Scientist: A tryptophan stands out at this site, on a helix near a patch of leucines. The target is an excisionase-family DNA binding domain from Faecalibacterium, and the binder is a nanobody, numbered sequentially rather than by an antibody scheme.

Target: MIIHEEPSPNSVSSPVSTAKDSRCYTVEDLMEMLLLSRPTVYRLLKQNEFRWFKVSGAYRISKASFEAWLNDGTVERNPAV

Starting nanobody: QVQLVETGGGSVQAGDSLTLSCAASERIDRIAIVGWYRQVPGKEREPVAALIIARGLTNYADSVEGRFTISRDNAKNTMYLRMSSLKPEDTAVYYCAAIYRDPFGEYLIYWGQGTQVTVSS

Colleague: That is the target's Trp69. In the starting model, the nanobody's CDR2 leans against it, while framework and loop residues cover the target's Met33 to Leu36. All structures here, and all verdicts on binding, are computed rather than measured.

Scientist: Would Ile99→Val, in CDR3, tighten or loosen the grip on the target?

Colleague: Tighten it, by prediction, so this becomes the baseline. Isoleucine rests on the target's Met33, while valine meets Leu35 as the nanobody shifts. The binder's Ile33 also reaches Leu35 and its Arg55 reaches Leu70, though its Pro47 leaves Leu35. The shorter side chain may let the hydrophobic surfaces settle together.

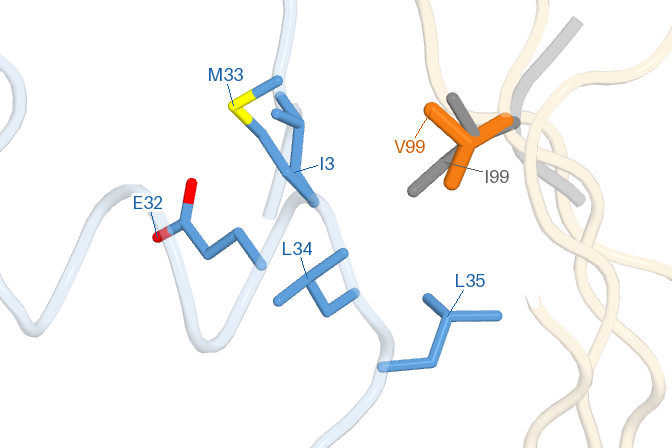
Ile99→Val near the target's Met33 and Leu35, with the old side chain gray, the new one orange and target residues blue. Throughout, dashed lines are the polar contacts of just the one model drawn; only those that persist from model to model count as bonds in the text.

Scientist: Were the binder to carry Leu108→Ser in CDR3, how would it fare?

Colleague: Likely on par with the baseline, which stays. Leucine only grazes the target's Ile3 and His4, and serine makes no lasting contact in a shifted pose. That peripheral touch seems dispensable.

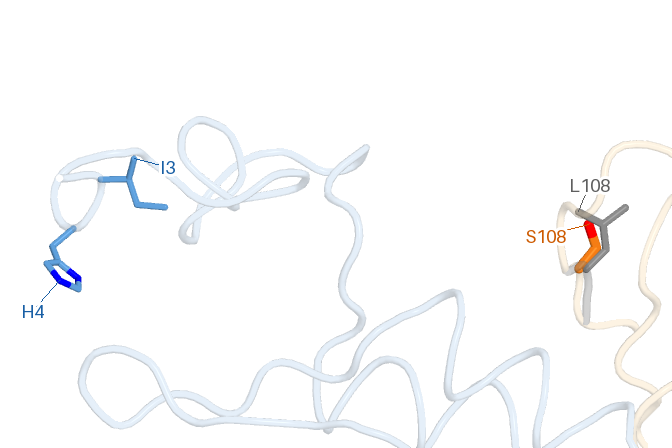
Leu108→Ser near the target's Ile3 and His4.

Scientist: Is its neighbour's change, Tyr107→Asn, an improvement or a regression?

Colleague: A large predicted regression. The tyrosine lies against the target's Met33, Glu67 and Leu70, and with asparagine the complex cannot be modelled reliably. A short polar side chain probably cannot cover what the ring covers.

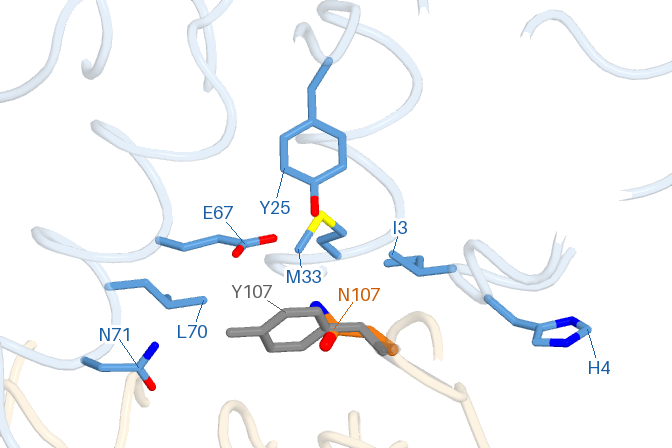
Tyr107→Asn laid onto the earlier pose, with the target's Met33, Glu67, Leu70 and Asn71.

Scientist: True or false: Ile109→Trp, also in CDR3, would cost some binding.

Colleague: True, binding is predicted to drop. Isoleucine just brushes the target's Ile2 and Glu32, and the tryptophan variant finds no dependable placement. The indole may be too bulky for this edge, though the contacts don't establish that.

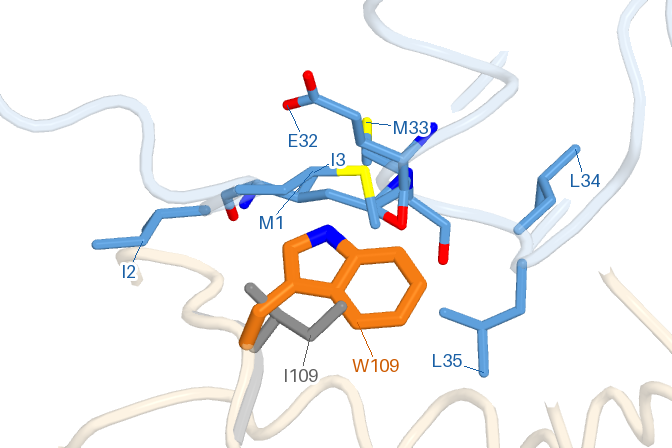
Ile109→Trp laid onto the earlier pose, near the target's Ile2 and Glu32.

Scientist: Is Val34→Pro + Ile109→Phe an upgrade or a downgrade?

Colleague: A steep downgrade in the predictions. The binder's Val34, in CDR1, skims the target's Leu35, and Ile109 has only its light contacts. The variant's placement is uncertain. Proline could distort the backbone and phenylalanine could crowd the edge, but the blame can't be divided.

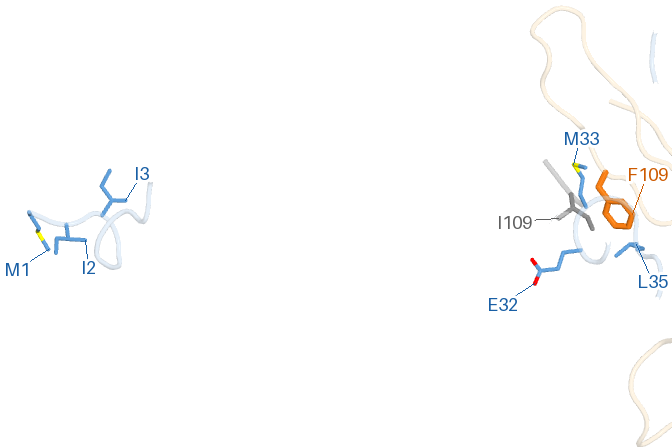
The Ile109→Phe change near the target's Ile2 and Glu32.

Scientist: How does Ile28→Leu + Tyr107→Leu affect recognition of the target?

Colleague: Recognition is expected to suffer, and no convincing arrangement emerges. Ile28, in CDR1, has no regular contact to lose, whereas Tyr107 covers the target's Met33, Glu67 and Leu70. I suspect the missing ring, although neither change is isolated.

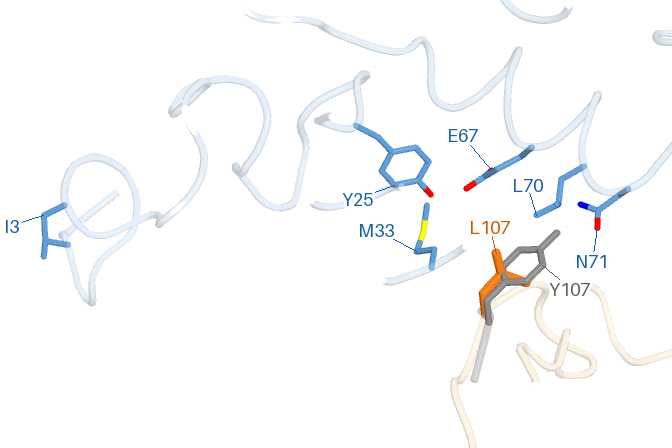
The Tyr107→Leu change among the target's Met33, Glu67 and Leu70.

Scientist: Would Gly35→Ser + Ile109→Leu tighten the grip or loosen it?

Colleague: Loosen it, according to the model, which cannot place this variant with confidence. The binder's Gly35, in CDR1, lightly touches the target's Leu35, so adding a polar side chain there might be awkward. Position 109, near the target's Ile2 and Glu32, changes too, so the cause remains open.

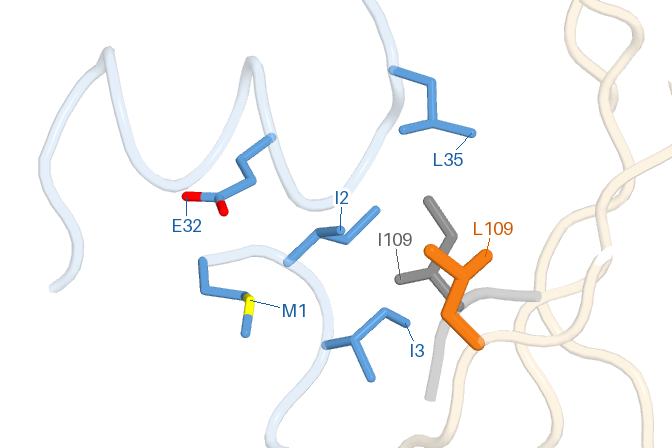
The Ile109→Leu change near the target's Ile2, Glu32 and Leu35.

Scientist: How would a binder with Asp29→Gln in CDR1 fare?

Colleague: Likely level with the baseline, so it isn't kept. Neither residue holds a contact with the target, which may be why removing the charge matters little. The pose moves, and the binder's Ile52 loses the target's Leu70 without evident cost.

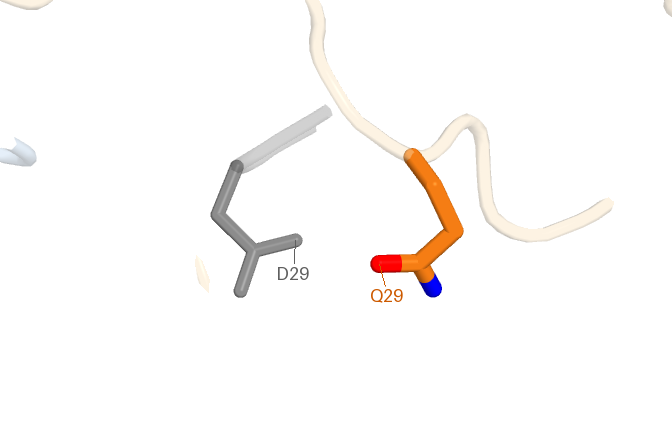
Asp29→Gln with the old binder laid onto the new pose, and no target residue close enough to draw.

Scientist: Is Asn59→Ser, in CDR2, an improvement or a regression?

Colleague: Neither; it is predicted to perform on par. Asparagine rests against the target's Leu36, while the smaller serine only brushes Leu36 and Thr40. The nanobody shifts and its Gln113 meets the target's Pro9. The baseline stands.

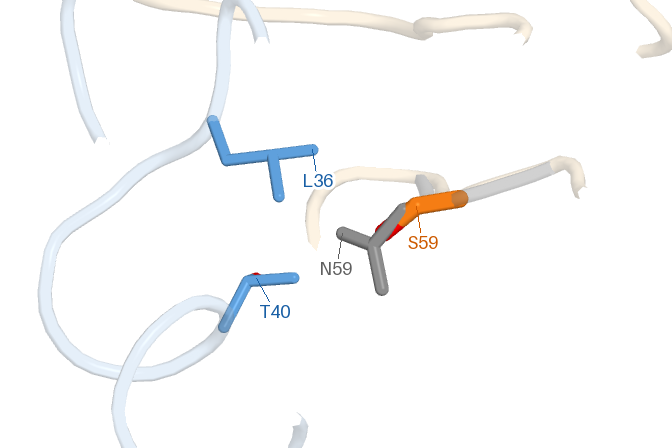
Asn59→Ser near the target's Leu36 and Thr40, with the old binder laid onto the new pose.

Scientist: True or false: Val34→Ile + Ile109→Leu would cost some binding.

Colleague: False; it gains predicted binding, and both changes join the baseline. The binder's Ile34 skims the target's Leu35 just as valine does, while Leu109 turns a glancing touch into real packing against the target's Ile2. That hydrophobic contact could help, but neither change is tested alone. The result also makes serine the likelier culprit in Gly35→Ser + Ile109→Leu.

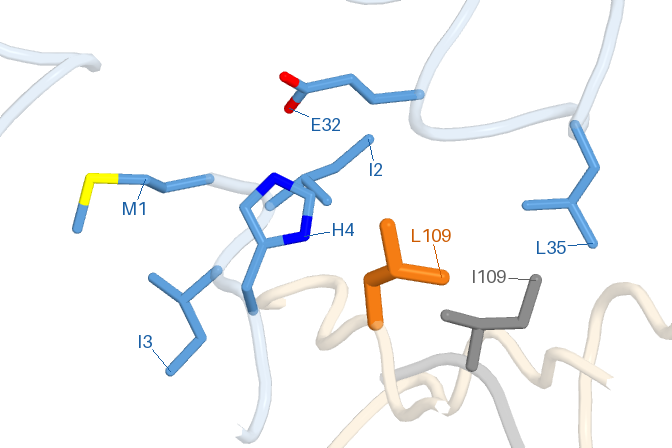
The Ile109→Leu change beside the target's Ile2 and Glu32.

Scientist: Is Arg30→Lys + Ala54→Glu an upgrade or a downgrade?

Colleague: A sideways move in the predictions, and not adopted. Position 30, in CDR1, stays clear of the target with either basic residue. In CDR2, glutamate leans on the target's Asn71 as alanine does, with no new charge pairing.

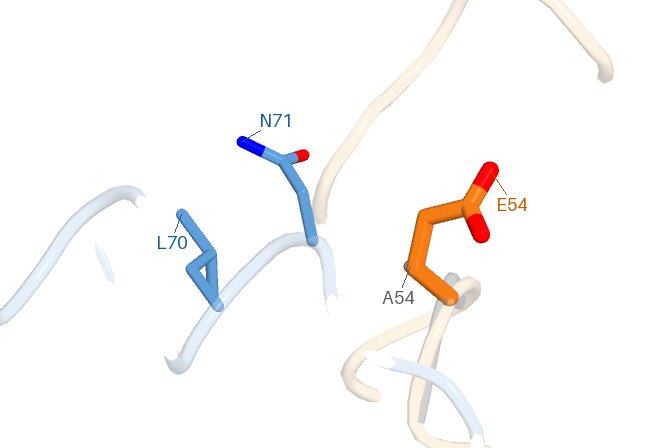
The Ala54→Glu change near the target's Leu70 and Asn71, with the old binder laid onto the new pose.

Scientist: What does Ile33→Val, in CDR1, do to recognition?

Colleague: Predicted recognition improves greatly, and this becomes the baseline. Isoleucine contacts the target's Leu34, Leu35 and Leu70; valine keeps Leu34 and Leu35 but lets go of Leu70. A lost contact doesn't by itself explain a gain. Perhaps trimming a methyl group relieves crowding among the leucines while keeping the position hydrophobic.

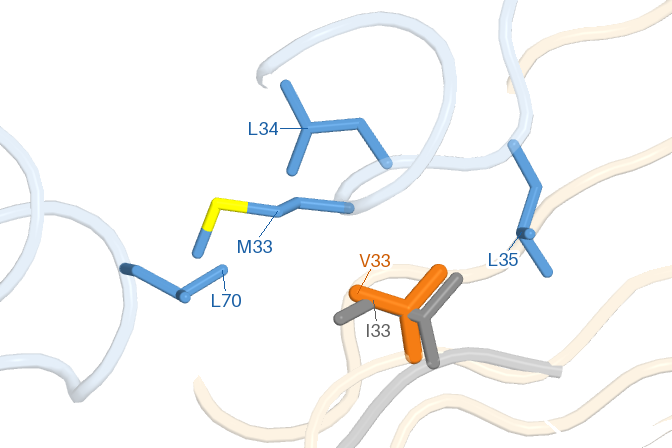
Ile33→Val among the target's Leu34, Leu35 and Leu70.

Scientist: Would Asn59→Lys tighten or loosen the grip?

Colleague: Neither, likely, so asparagine stays. Lysine keeps the contact with the target's Leu36 and extends to Thr40, and the binder's Asp62 forms a salt bridge with the target's Arg43. These additions bring no clear predicted benefit. With serine also tolerated, position 59 looks permissive.

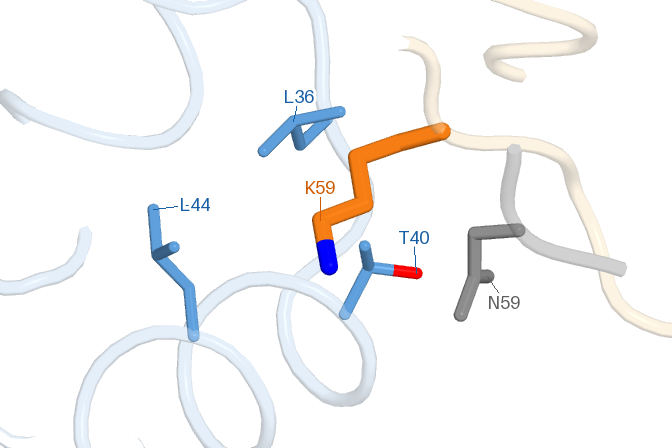
Asn59→Lys near the target's Leu36 and Thr40.

Scientist: Were the binder to carry Ala50→Ile in CDR2, how would it fare?

Colleague: Likely far worse than the baseline. Alanine sits against the target's Leu35, and isoleucine adds Leu36. But the binder's Pro47 loses Leu36 and Ser37, and its Arg55 loses a hydrogen bond to the backbone of Trp69. New contacts from the binder's Ala32 to Leu70 and its Arg101 to Asn71 apparently don't compensate. I infer that the larger side chain wedges a snug region apart.

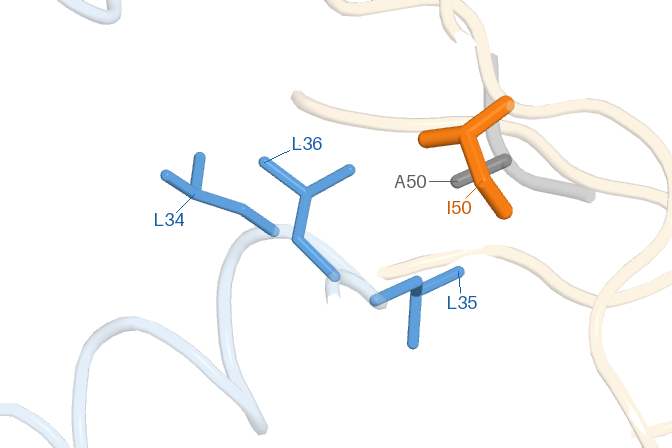
Ala50→Ile against the target's Leu34, Leu35 and Leu36.

Scientist: Is Ala50→Ile + Arg55→Asn an improvement or a regression?

Colleague: A large regression, as computed. Ile50 again reaches the target's Leu35 and Leu36, and the pose shifts, with the binder's Pro47 and Ala97 losing their contacts. Arg55 forms a salt bridge with the target's Glu49, lies against Trp69 and hydrogen bonds to its backbone; asparagine merely grazes Trp69 and Gly73. That looks costly, but Ala50→Ile alone already does badly, so the arginine's share is unknown.

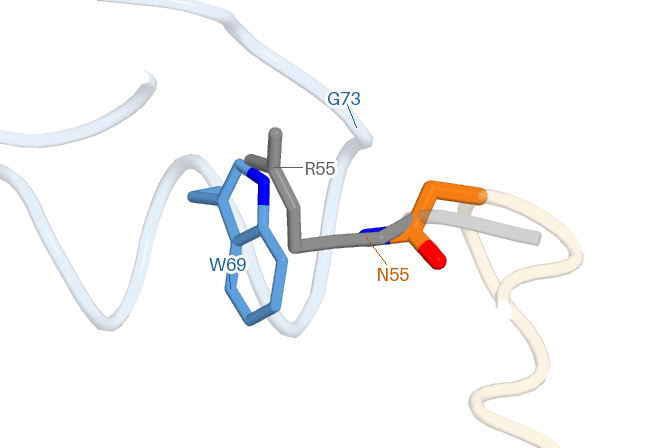
The Arg55→Asn change near the target's Trp69 and Gly73, with the old binder laid onto the new pose.

Scientist: True or false: Ala54→Glu on its own would cost some binding.

Colleague: False; predicted binding is retained, with no gain to carry forward. Both residues touch the target's Asn71. As in the earlier pairing, the position seems to have room for a longer, charged side chain without rewarding it.

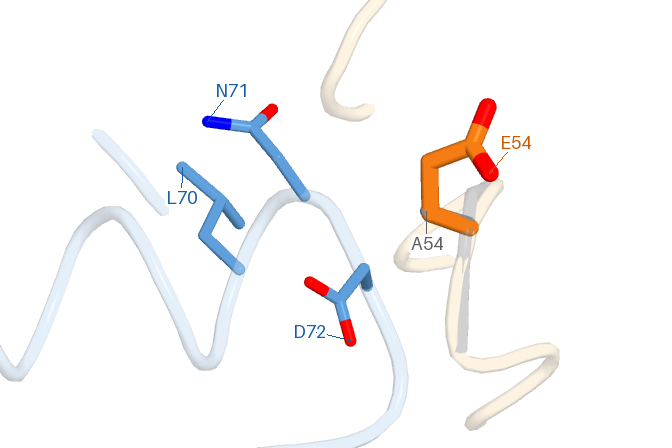
Ala54→Glu near the target's Leu70, Asn71 and Asp72.

Scientist: Is Tyr107→Gln an upgrade or a downgrade?

Colleague: A severe predicted downgrade. In this baseline, tyrosine covers the target's Met33, Glu67 and Leu70 and hydrogen bonds to Asn71. Glutamine retains only Met33. Alongside the asparagine and leucine variants, this suggests the site needs the ring's breadth and reach.

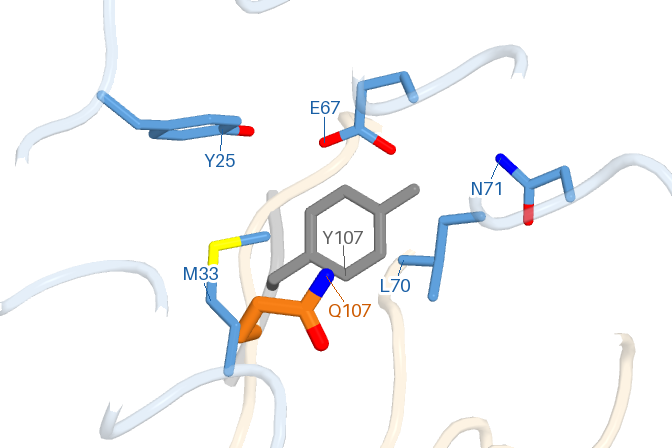
Tyr107→Gln among the target's Met33, Glu67, Leu70 and Asn71.

Scientist: How does Tyr100→Val + Arg101→Leu, in CDR3, affect recognition?

Colleague: Predicted recognition looks essentially the same, and the baseline stays. Position 100 has no persistent contact either way, and leucine gives up arginine's faint touch on the target's Asn71. The pose shifts, but these side chains seem to contribute little.

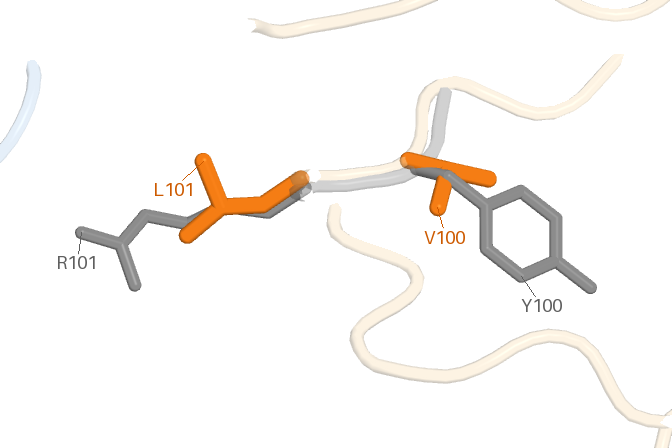
Tyr100→Val + Arg101→Leu with the old binder laid onto the new pose, and no target residue close enough to draw.

Scientist: Which design comes out best overall?

Colleague: The one carrying Ile33→Val + Val34→Ile + Ile99→Val + Ile109→Leu. It is predicted to bind far better than the starting nanobody, with a confidently modelled interface.

Its sequence is: QVQLVETGGGSVQAGDSLTLSCAASERIDRIAVIGWYRQVPGKEREPVAALIIARGLTNYADSVEGRFTISRDNAKNTMYLRMSSLKPEDTAVYYCAAVYRDPFGEYLLYWGQGTQVTVSS

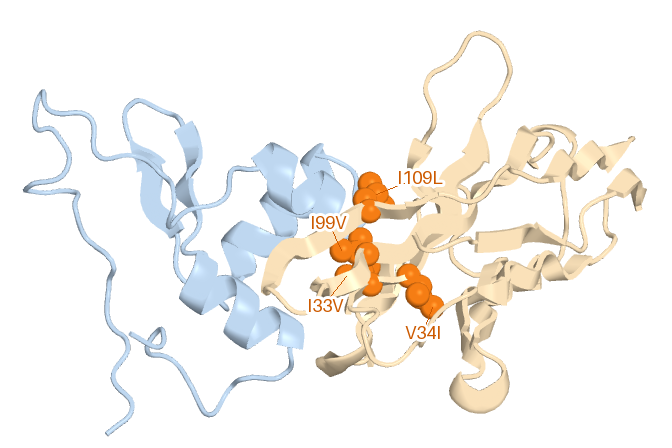
The final complex, with the target pale blue, the binder pale orange and side chains that differ from the start as orange spheres.

Scientist: So what does this target want from a binder?

Colleague: The predictions favor compact hydrophobic side chains around the target's Met33, Leu34 and Leu35: on the binder, valine at 33 and 99 and alanine at 50, with Tyr37 and Ala97 also against Leu35 and Pro47 covering Leu36 and Ser37. They favor tyrosine at 107, spanning the target's Met33, Glu67 and Leu70 and hydrogen bonding to Asn71. The best model also surrounds the target's Trp69 with the binder's Ile52, Leu57 and Arg55, the arginine pairing with Glu49, though none of these is tested alone. The binder's Ile34 and Leu109 are favored as a pair, while positions 29, 54, 59 and 108 tolerate the changes tried.

They disfavor extra bulk at the binder's position 50, replacing Tyr107, and tryptophan at 109, with proline at 34, serine at 35 and phenylalanine at 109 suspect from combined changes. Around these leucines, a close fit appears to matter more than added contacts.